# An antibody interface with a DNA ligase BRCT domain

The target was the BRCT domain of DNA ligase from Idiomarina loihiensis.

Target sequence: VQSDRLSGNTYVITGTLSTMTRDEAKSALEALGAKVASSVSKKTTALVAGENAGSKLTKAQSLGLDILDENALAELLSD

Starting antibody Fv, with heavy (HC) and light (LC) chains each numbered sequentially: VH: QVQLVESGPGRVKPSQTLSLTCTVSGDSISDIGLYWNWIRQPAGKELEWIGRIDSSGTAYYNPSLKSRVTISVDRSKNEFSLTLNSVTAADTAVYFCGRNRNYPPSEYWGQGTLVTVSS VL: AIQMTQSPSTLSASVGDRVTITCRASQDVEGLLAWYQQKPGKAPKLLIYDADNLRSGVPTRFSGSGSGTEFTLTISSLQPDDFASYYCQQLMPPSTFGRGTKVEIK

The predicted pose of the binder on its target:
């Protein structure tokens, strides 16, 4: 862990990202203190949605969770 | 400590637009996972959720008000706002702004501001 | 939108009574259910979040239970400060409040 800037936050990554792999995105978030989970729940801070996001996107939308596209992810990681 | 303060005119004429602003301190309006709500309550009546907006600018509205309502953010002022068009006497209520987070759950409300719709 | 049916609308009780208020949702709310206490002229105060979690600083005589579509707020031994109106709220957008329960002195 390189920082605690995202400590207490949980993300789920779904779909295909164009500028990095899902493992790279997971590692970057974890380096900032975030948790990365495999499923969407009410405990999820935001869904990171790439191309072809599928059923996890539908679930996140039904819960009203923040949906981050790849640009929003890049901004989150660069802050 | 998070504080929310509603501001705006206390009286609006019928058919005009009601505009309120909620000034936020102690939190950032841009934080992911925080939801910024407007709620109202006519005197002696039930709480009515108006809508909410998140850091991405995605807004959800009460379907009964959706045609008349807009919620927006001003990130530079750390504020969010309510616009309700074409008001009638039925829109007279105390208006609250609020912030909630699903997990870990937390919630803050403003003190409320009375808006009276009258000629 | 998810409809919330809250009952009873008015409840008369004496100090020391066990009070139970229910909310029923028209569909599963994923546990995103809050309970509030409101006194006249004041903003609502959060009592219970996630259906059954007591907010810090709220007296332990308050408890919440339920899942799926049916939820209960219980006050185990009513105190003078507890005469107020109570609301449930489901938090899946678009969010919905119950119509409220006024707890009055018998």
């Amino acid at each position: 862990v390189q920082s605690d800037r995202l400590s207490g936050n949980t993300y789920v990554i779904t779909g295909t990202l164009s500028t990095m792999t899902r493992d790279e995105a997971k590692s970057a978030l974890e380096a900032l203190g975030a948790k990365v989970a495999s499923s969407v729940s009410k405990k999820t801070t935001a869904l990171v949605a790439g191309e072809n996001a599928g059923s996890k996107l539908t679930k996140a939308q039904s819960l009203g969770l923040d949906i981050l596209d790849e640009n929003a992810l890049a901004e989150l990681l660069s802050d | 400590q998070v504080q929310l303060v509603e501001s705006g005119p206390g009286r609006v004429k019928p058919s005009q637009t009601l505009s309120l602003t909620c000034t936020v301190s102690g939190d950032s309006i841009s934080d992911i996972g925080l939801y910024w709500n407007w709620i109202r309550q006519p005197a002696g009546k039930e709480l009515e959720w108006i809508g909410r907006i998140d850091s991405s600018g995605t807004a959800y509205y009460n379907p009964s008000l959706k045609s008349r309502v807009t919620i927006s953010v001003d990130r530079s002022k750390n504020e969010f706002s309510l616009t309700l068009n074409s008001v009638t006497a039925a829109d007279t209520a105390v208006y609250f702004c609020g912030r909630n987070r699903n997990y870990p759950p937390s919630e803050y409300w403003g003190q409320g501001t009375l808006v009276t719709v009258s000629s | 939108a998810i409809q919330m049916t809250q009952s009873p609308s008015t409840l008369s009780a004496s100090v020391g009574d066990r009070v139970t208020i229910t909310c029923r949702a028209s569909q599963d709310v994923e546990g995103l259910l809050a309970w509030y206490q409101q006194k006249p002229g004041k903003a609502p105060k959060l009592l219970i979040y996630d259906a059954d979690n007591l907010r810090s600083g709220v007296p332990t005589r308050f408890s919440g239970s339920g899942s799926g579509t049916e939820f209960t707020l219980t006050i185990s031994s009513l105190q003078p400060d507890d005469f107020a109106s109570y609301y449930c709220q489901q938090l899946m957008p678009p969010s919905t409040f119950g119509r409220g329960t006024k707890v009055e002195i018998k």

All structures and changes in binding were predicted by computation, and none was confirmed by measurement.

## CDR-H2 and the target's Asp66 loop

The first mutant, HC Ser55 to Leu with HC Asn102 to Lys, showed a large predicted loss of affinity. In CDR-H3, HC Lys102 gained a salt bridge to target Asp66 and a hydrogen bond to the backbone of target Gly64. In CDR-H2, however, leucine could not replace the serine's hydrogen bond to Asp66, which may have outweighed those gains. The starting design remained the template.

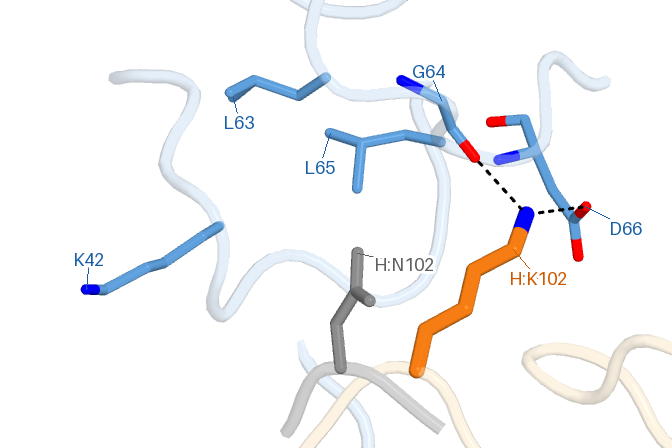
HC Asn102 to Lys near target Lys42, Gly64 and Asp66, with the old side chain gray, the new one orange and target residues blue. Here and below, any dashes link polar atoms that lie close in one sampled model; the text follows the consensus of the predictions, so the two can differ.

According to the structural model, HC Asp54 to Asn with LC Met92 to Leu increased binding. HC Asp54 had placed a negative charge beside target Asp66. The neutral amide presumably relieved that repulsion and donated a hydrogen bond to the target's Gly64 backbone, while HC Ser56 gained hydrogen bonds to Asp66. In CDR-L3, LC residue 92 shifted from target Ser62 to the more hydrophobic Leu63. Either edit could have helped, and both entered the template.

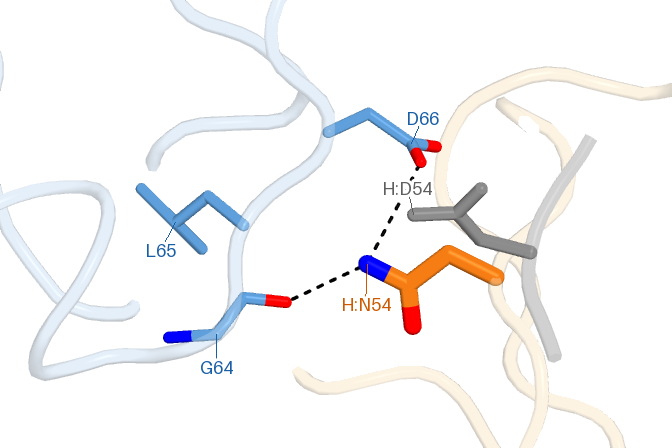
HC Asp54 to Asn beside target Gly64, Leu65 and Asp66.

## CDR-H1 and the CDR3 loops

In the mutant with HC Ile32 to Leu and HC Asn102 to Leu, the predicted interaction was preserved. In CDR-H1, HC Leu32 kept isoleucine's contacts with target Asp66 and Leu68 and also reached Leu76. HC Leu102 rested against target Lys42, which asparagine had only grazed. The added contact brought no clear benefit, and neither edit was kept.

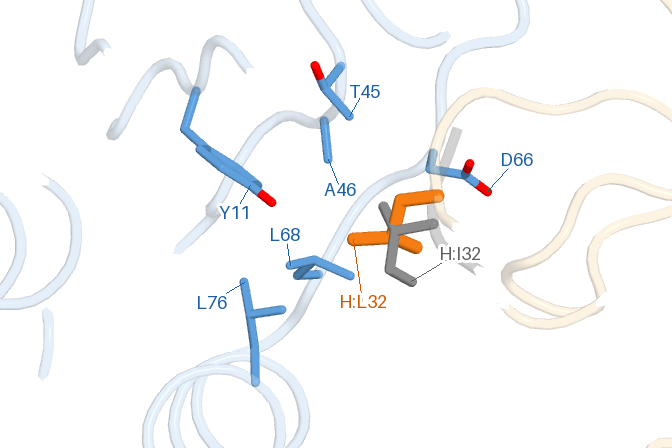
HC Ile32 to Leu among target Tyr11, Asp66, Leu68 and Leu76.

The binder bearing HC Asn102 to Leu and LC Pro93 to Gln was predicted to underperform the template. HC Leu102 again met target Lys42. The proline had lain against target Leu63 and Gly64, where a helix ends; glutamine gave up Leu63 and formed a main-chain hydrogen bond with target Ser62. That bond may have been poor compensation for a rigid, nonpolar ring.

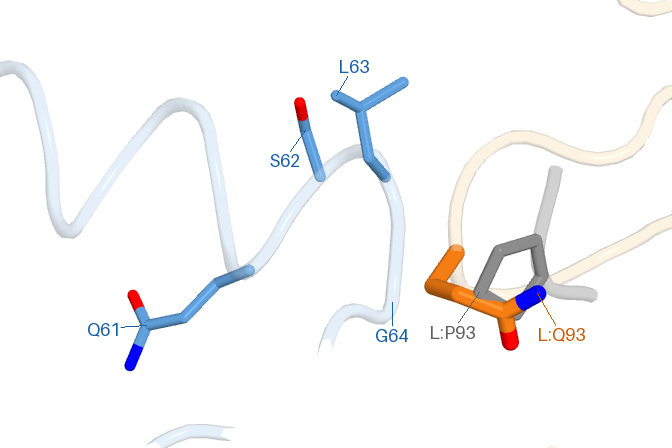
LC Pro93 to Gln beside target Ser62, Leu63 and Gly64.

Our model suggested that HC Tyr103 to Trp with HC Pro104 to Leu severely hindered recognition. The tyrosine had leaned on target Lys43, while the proline had only brushed target Gly8. The mutant could not be placed reliably, so its contacts were unknown. A larger ring and the loss of proline's constraint might have disturbed CDR-H3.

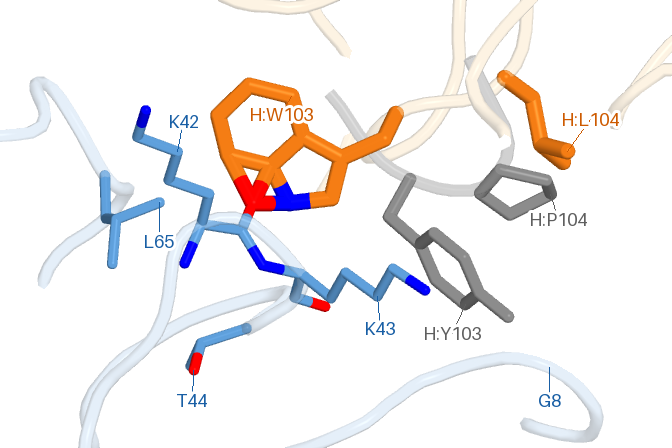
HC Tyr103 to Trp and HC Pro104 to Leu, with target Gly8, Lys42 and Lys43.

Under HC Ile32 to Leu and HC Ser56 to Thr, predicted affinity went up. HC Leu32 added target Tyr11 and Leu76 to the contacts with Asp66 and Leu68, plausibly fitting this largely hydrophobic patch better. HC Thr56 stayed against target Asp66 but lacked serine's hydrogen bonds. Since the leucine had earlier appeared in a neutral mutant, it could not take sole credit. This pair was carried into the template.

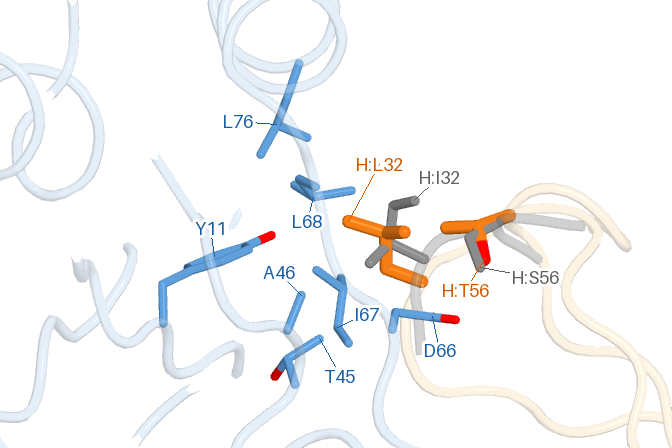
HC Ile32 to Leu and HC Ser56 to Thr, with target Tyr11, Asp66, Leu68 and Leu76.

The mutant combining HC Asp31 to Thr and LC Pro93 to Gln showed a predicted loss of affinity. Neither side chain at HC position 31 engaged the target consistently. LC Gln93 again traded contact with target Leu63 for a main-chain bond to Ser62, strengthening the suspicion that proline suited this site better.

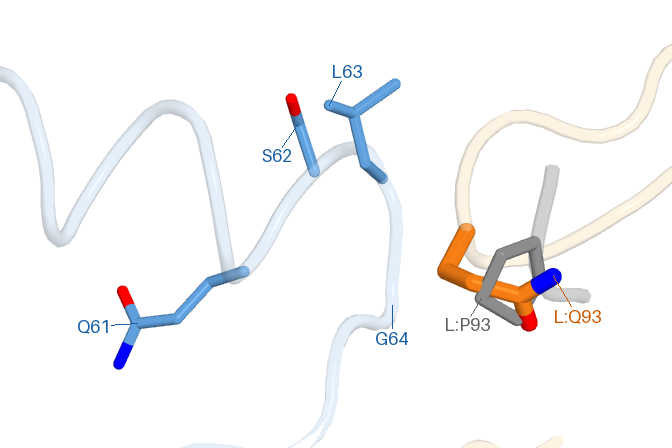
LC Pro93 to Gln near target Gln61, Ser62, Leu63 and Gly64.

According to the structural model, HC Tyr35 to Gln with LC Pro93 to Gln sharply decreased binding. The tyrosine had skimmed target Gly64, Leu65 and Asp66; its replacement skimmed only Gly64. Both LC Gln93 and LC Leu92 lost target Leu63. HC Arg52 and HC Asn54 found new backbone partners, but the bonds from HC Asn54 and HC Ser55 to target Asp66 disappeared, suggesting a wider disturbance.

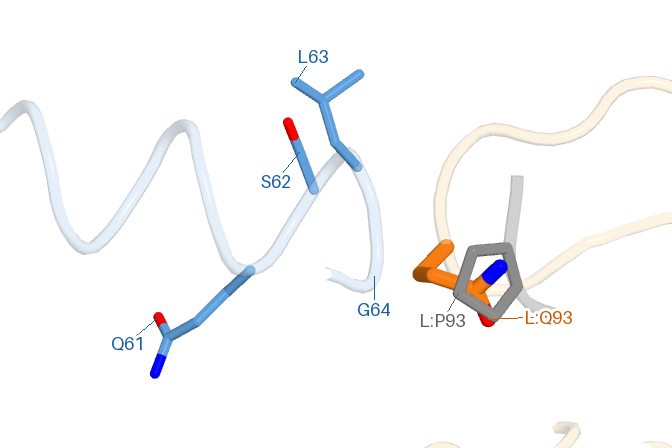
LC Pro93 to Gln against target Ser62 and Gly64, with Leu63 nearby.

## The heavy-chain tyrosines and their surroundings

In the mutant with HC Tyr35 to Phe and HC Tyr103 to Phe, the modelled interaction was maintained. HC Phe35 lightly touched target Gly64, and HC Phe103 kept the contact with target Lys43. Both hydroxyls therefore seemed dispensable while the rings remained. The template was left unchanged.

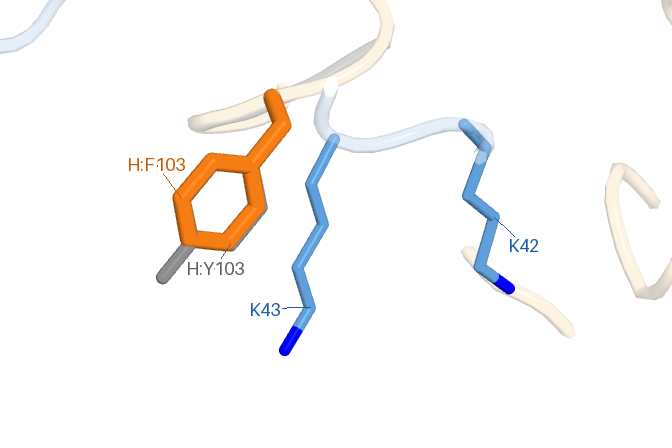
HC Tyr103 to Phe beside target Lys42 and Lys43.

The binder bearing HC Asp31 to Thr and HC Tyr35 to Gln was expected to bind less well than the template. HC position 31 stayed out of contact, and HC Gln35 only grazed target Gly64. Hydrogen bonds were lost from HC Arg52 to the target's Gly64 backbone and from HC Asn54 to target Asp66. The ring may have served mainly to brace these neighbors.

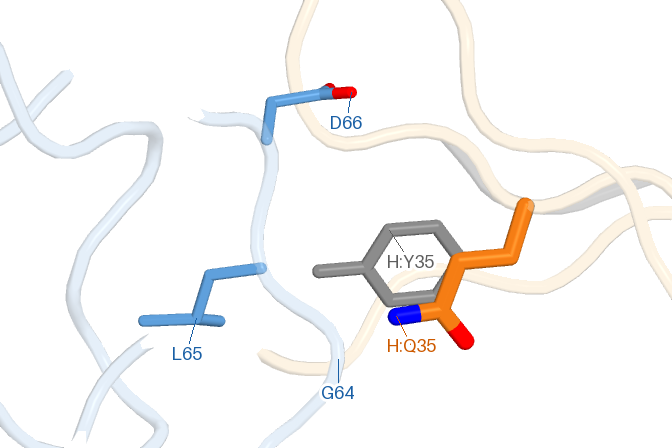
HC Tyr35 to Gln near target Gly64, Leu65 and Asp66.

Our model suggested that LC Leu91 to Phe with LC Pro93 to Gln greatly hindered recognition. LC position 91 made no lasting contact with either side chain. LC Gln93 bonded to the target's Ser62 backbone but left both Leu63 and Gly64. LC Leu92 also lost target Leu63, HC Leu32 lost target Leu76, and HC Asn54 lost its bond to target Asp66. The bulky phenylalanine may have compounded the proline's removal by displacing CDR-L3.

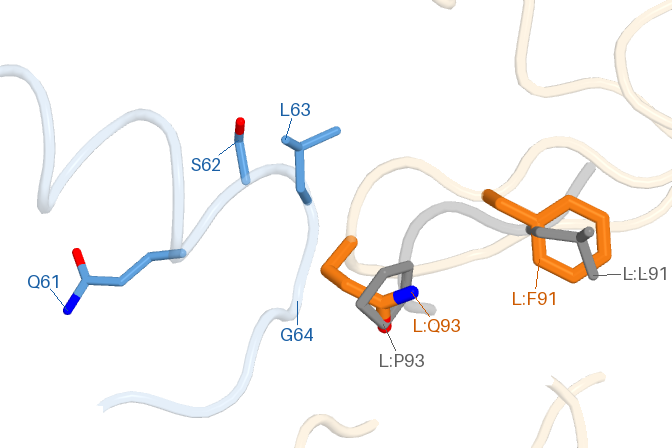
LC Leu91 to Phe and LC Pro93 to Gln, with target Ser62, Leu63 and Gly64.

Under HC Asn102 to Asp and LC Asp50 to Asn, computed affinity fell steeply. In the template, LC Asp50 of CDR-L2 formed a salt bridge with target Lys42, which HC Asn102 only brushed. No dependable arrangement emerged for the mutant. Moving the negative charge to CDR-H3 apparently failed to replace the original pairing.

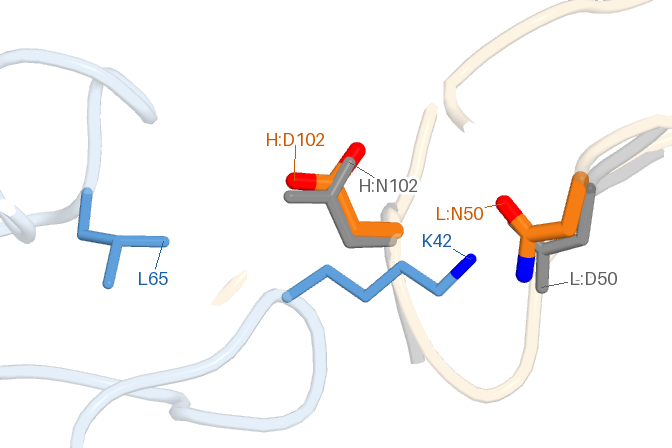
HC Asn102 to Asp and LC Asp50 to Asn, overlaid on the template's pose near target Lys42 and Leu65.

The mutant pairing HC Tyr35 to Leu with HC Tyr103 to Phe showed a predicted drop in affinity. HC Phe103 still met target Lys43, and HC Leu35 grazed target Gly64. HC Arg52 lost its bond to Gly64, and HC Ser55 exchanged its side-chain bond to target Asp66 for a backbone one. This mutant differed from the neutral double phenylalanine only at HC position 35, implying that an aromatic ring mattered there and hydrophobicity alone was insufficient.

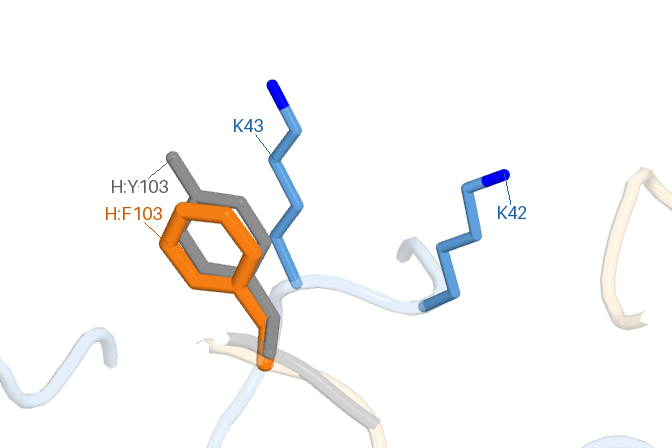
HC Tyr103 to Phe alongside target Lys42 and Lys43.

## The target's lysines and the Asp66 surface

According to the structural model, HC Leu32 to Ile with HC Ser55 to Asn decreased binding. The restored isoleucine no longer reached target Tyr11. HC Asn55, though polar, failed to reproduce serine's hydrogen bond to target Asp66, and HC Asn54 lost its bond to target Gly64. Either edit could have been responsible.

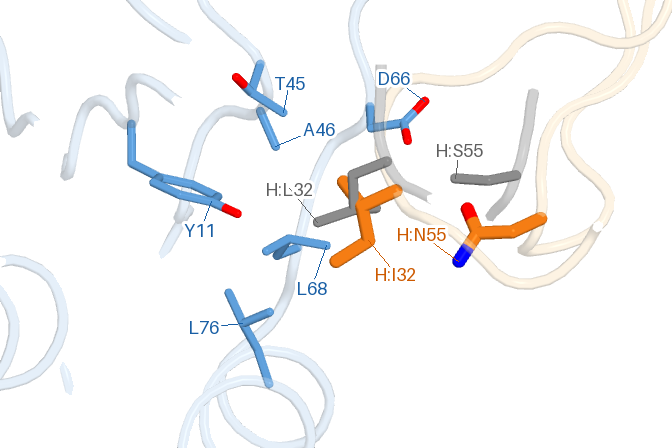
HC Leu32 to Ile and HC Ser55 to Asn, with target Tyr11, Asp66, Leu68 and Leu76.

In the mutant with HC Tyr103 to Met and LC Glu30 to Asp, the predicted interaction was greatly weakened. The shorter acid in CDR-L1 kept the salt bridge to target Lys59, and methionine touched target Lys42 as well as Lys43. These contacts did not explain the decline. Elsewhere, HC Ser55 lost its bond to target Asp66 and HC Tyr60 left target Gly64, hinting at a shifted fit.

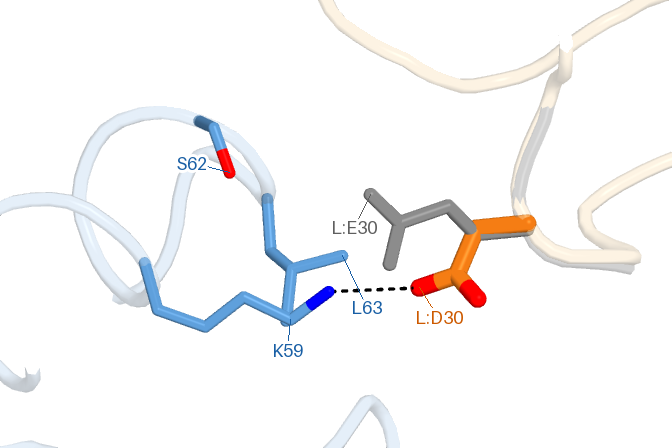
LC Glu30 to Asp near target Lys59, Ser62 and Leu63.

The binder bearing HC Arg52 to Gly and HC Asn102 to Ser was predicted to fall far short of the template. HC Ser102 remained as peripheral as the asparagine. Glycine removed arginine's hydrogen bond to the target's Gly64 backbone, and HC Asn54 and HC Ser55 swapped their side-chain bonds to target Asp66 for other contacts. The arginine may have helped organize CDR-H2.

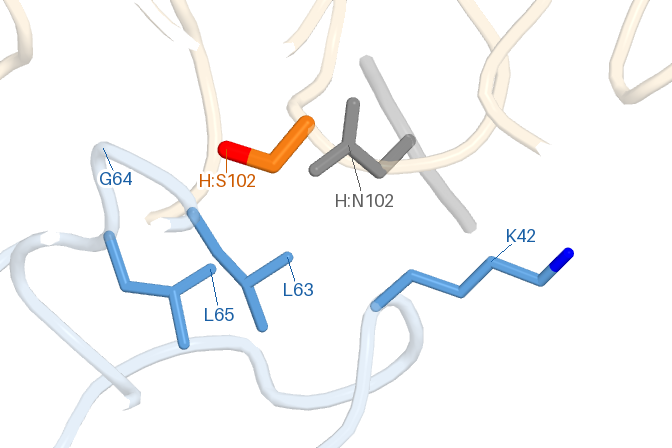
HC Asn102 to Ser near target Lys42, Leu63, Gly64 and Leu65.

Our model suggested that HC Tyr103 to Met with LC Leu32 to Gln strongly hindered recognition. The new side chains still met target Lys43 and Lys42, respectively, and HC Asn102 gained a bond to the Lys42 backbone. HC Ser55 again lost its bond to target Asp66. Flexible methionine and polar glutamine may have supported the lysines' hydrocarbon stems less well, though the contacts left the cause uncertain.

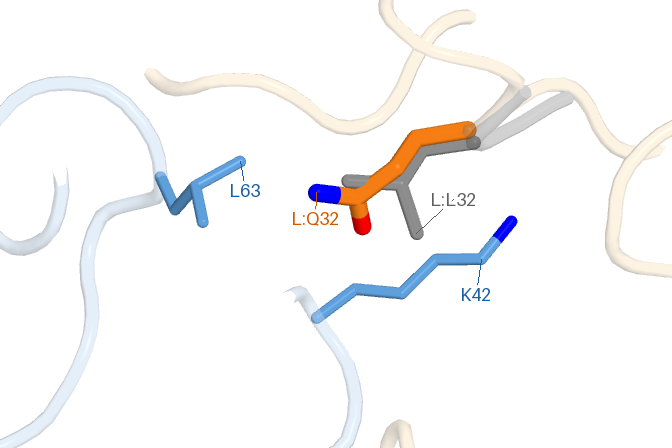
LC Leu32 to Gln beside target Lys42 and Leu63.

Under HC Ser55 to Tyr and LC Leu32 to Asn, expected affinity went down markedly. The bulky tyrosine lost touch with the target, while HC Asn54 lost its bond to target Gly64 and HC Thr56 left target Asp66. LC Asn32 replaced nonpolar contact with target Lys42 by a hydrogen bond, which did not rescue the mutant.

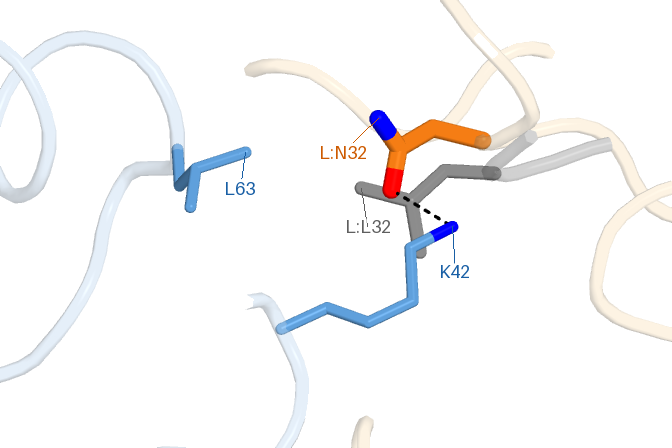
LC Leu32 to Asn near target Lys42 and Leu63.

## The interface as a whole

The best design carried HC Ile32 to Leu, HC Asp54 to Asn, HC Ser56 to Thr and LC Met92 to Leu. It was predicted to bind better than the starting antibody, through a confidently modelled interface.

Its sequence was: VH: QVQLVESGPGRVKPSQTLSLTCTVSGDSISDLGLYWNWIRQPAGKELEWIGRINSTGTAYYNPSLKSRVTISVDRSKNEFSLTLNSVTAADTAVYFCGRNRNYPPSEYWGQGTLVTVSS VL: AIQMTQSPSTLSASVGDRVTITCRASQDVEGLLAWYQQKPGKAPKLLIYDADNLRSGVPTRFSGSGSGTEFTLTISSLQPDDFASYYCQQLLPPSTFGRGTKVEIK

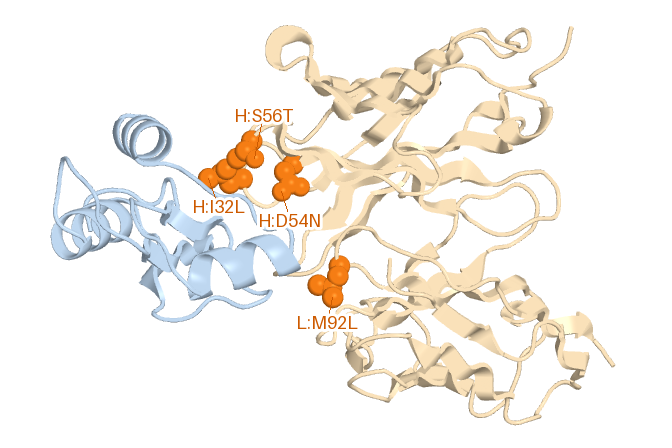
The final complex, with the target pale blue, the binder pale orange and side chains that differ from the start as orange spheres.

Because edits came in pairs, most single-position preferences remained inferences. Around target Gly64 and Asp66, the predictions favored well-placed hydrogen-bond donors: the HC Gly33 backbone, HC Arg52, neutral HC Asn54 and small HC Ser55, with HC Thr56 alongside and an aromatic ring at HC position 35. Nonpolar surfaces were best served by HC Leu32 against target Tyr11, Leu68 and Leu76, and by LC Leu92 and LC Pro93 against target Leu63.

For the target's lysines, the predictions favored keeping the acids LC Glu30 opposite Lys59 and LC Asp50 opposite Lys42, with LC Leu32 against Lys42 and tyrosine or phenylalanine at HC position 103 against Lys43. They argued against an acid at HC position 54, larger side chains at HC position 55, loss of HC Arg52 or the heavy-chain rings, and polar replacements for LC Leu32 or LC Pro93, even when those offered a new hydrogen bond.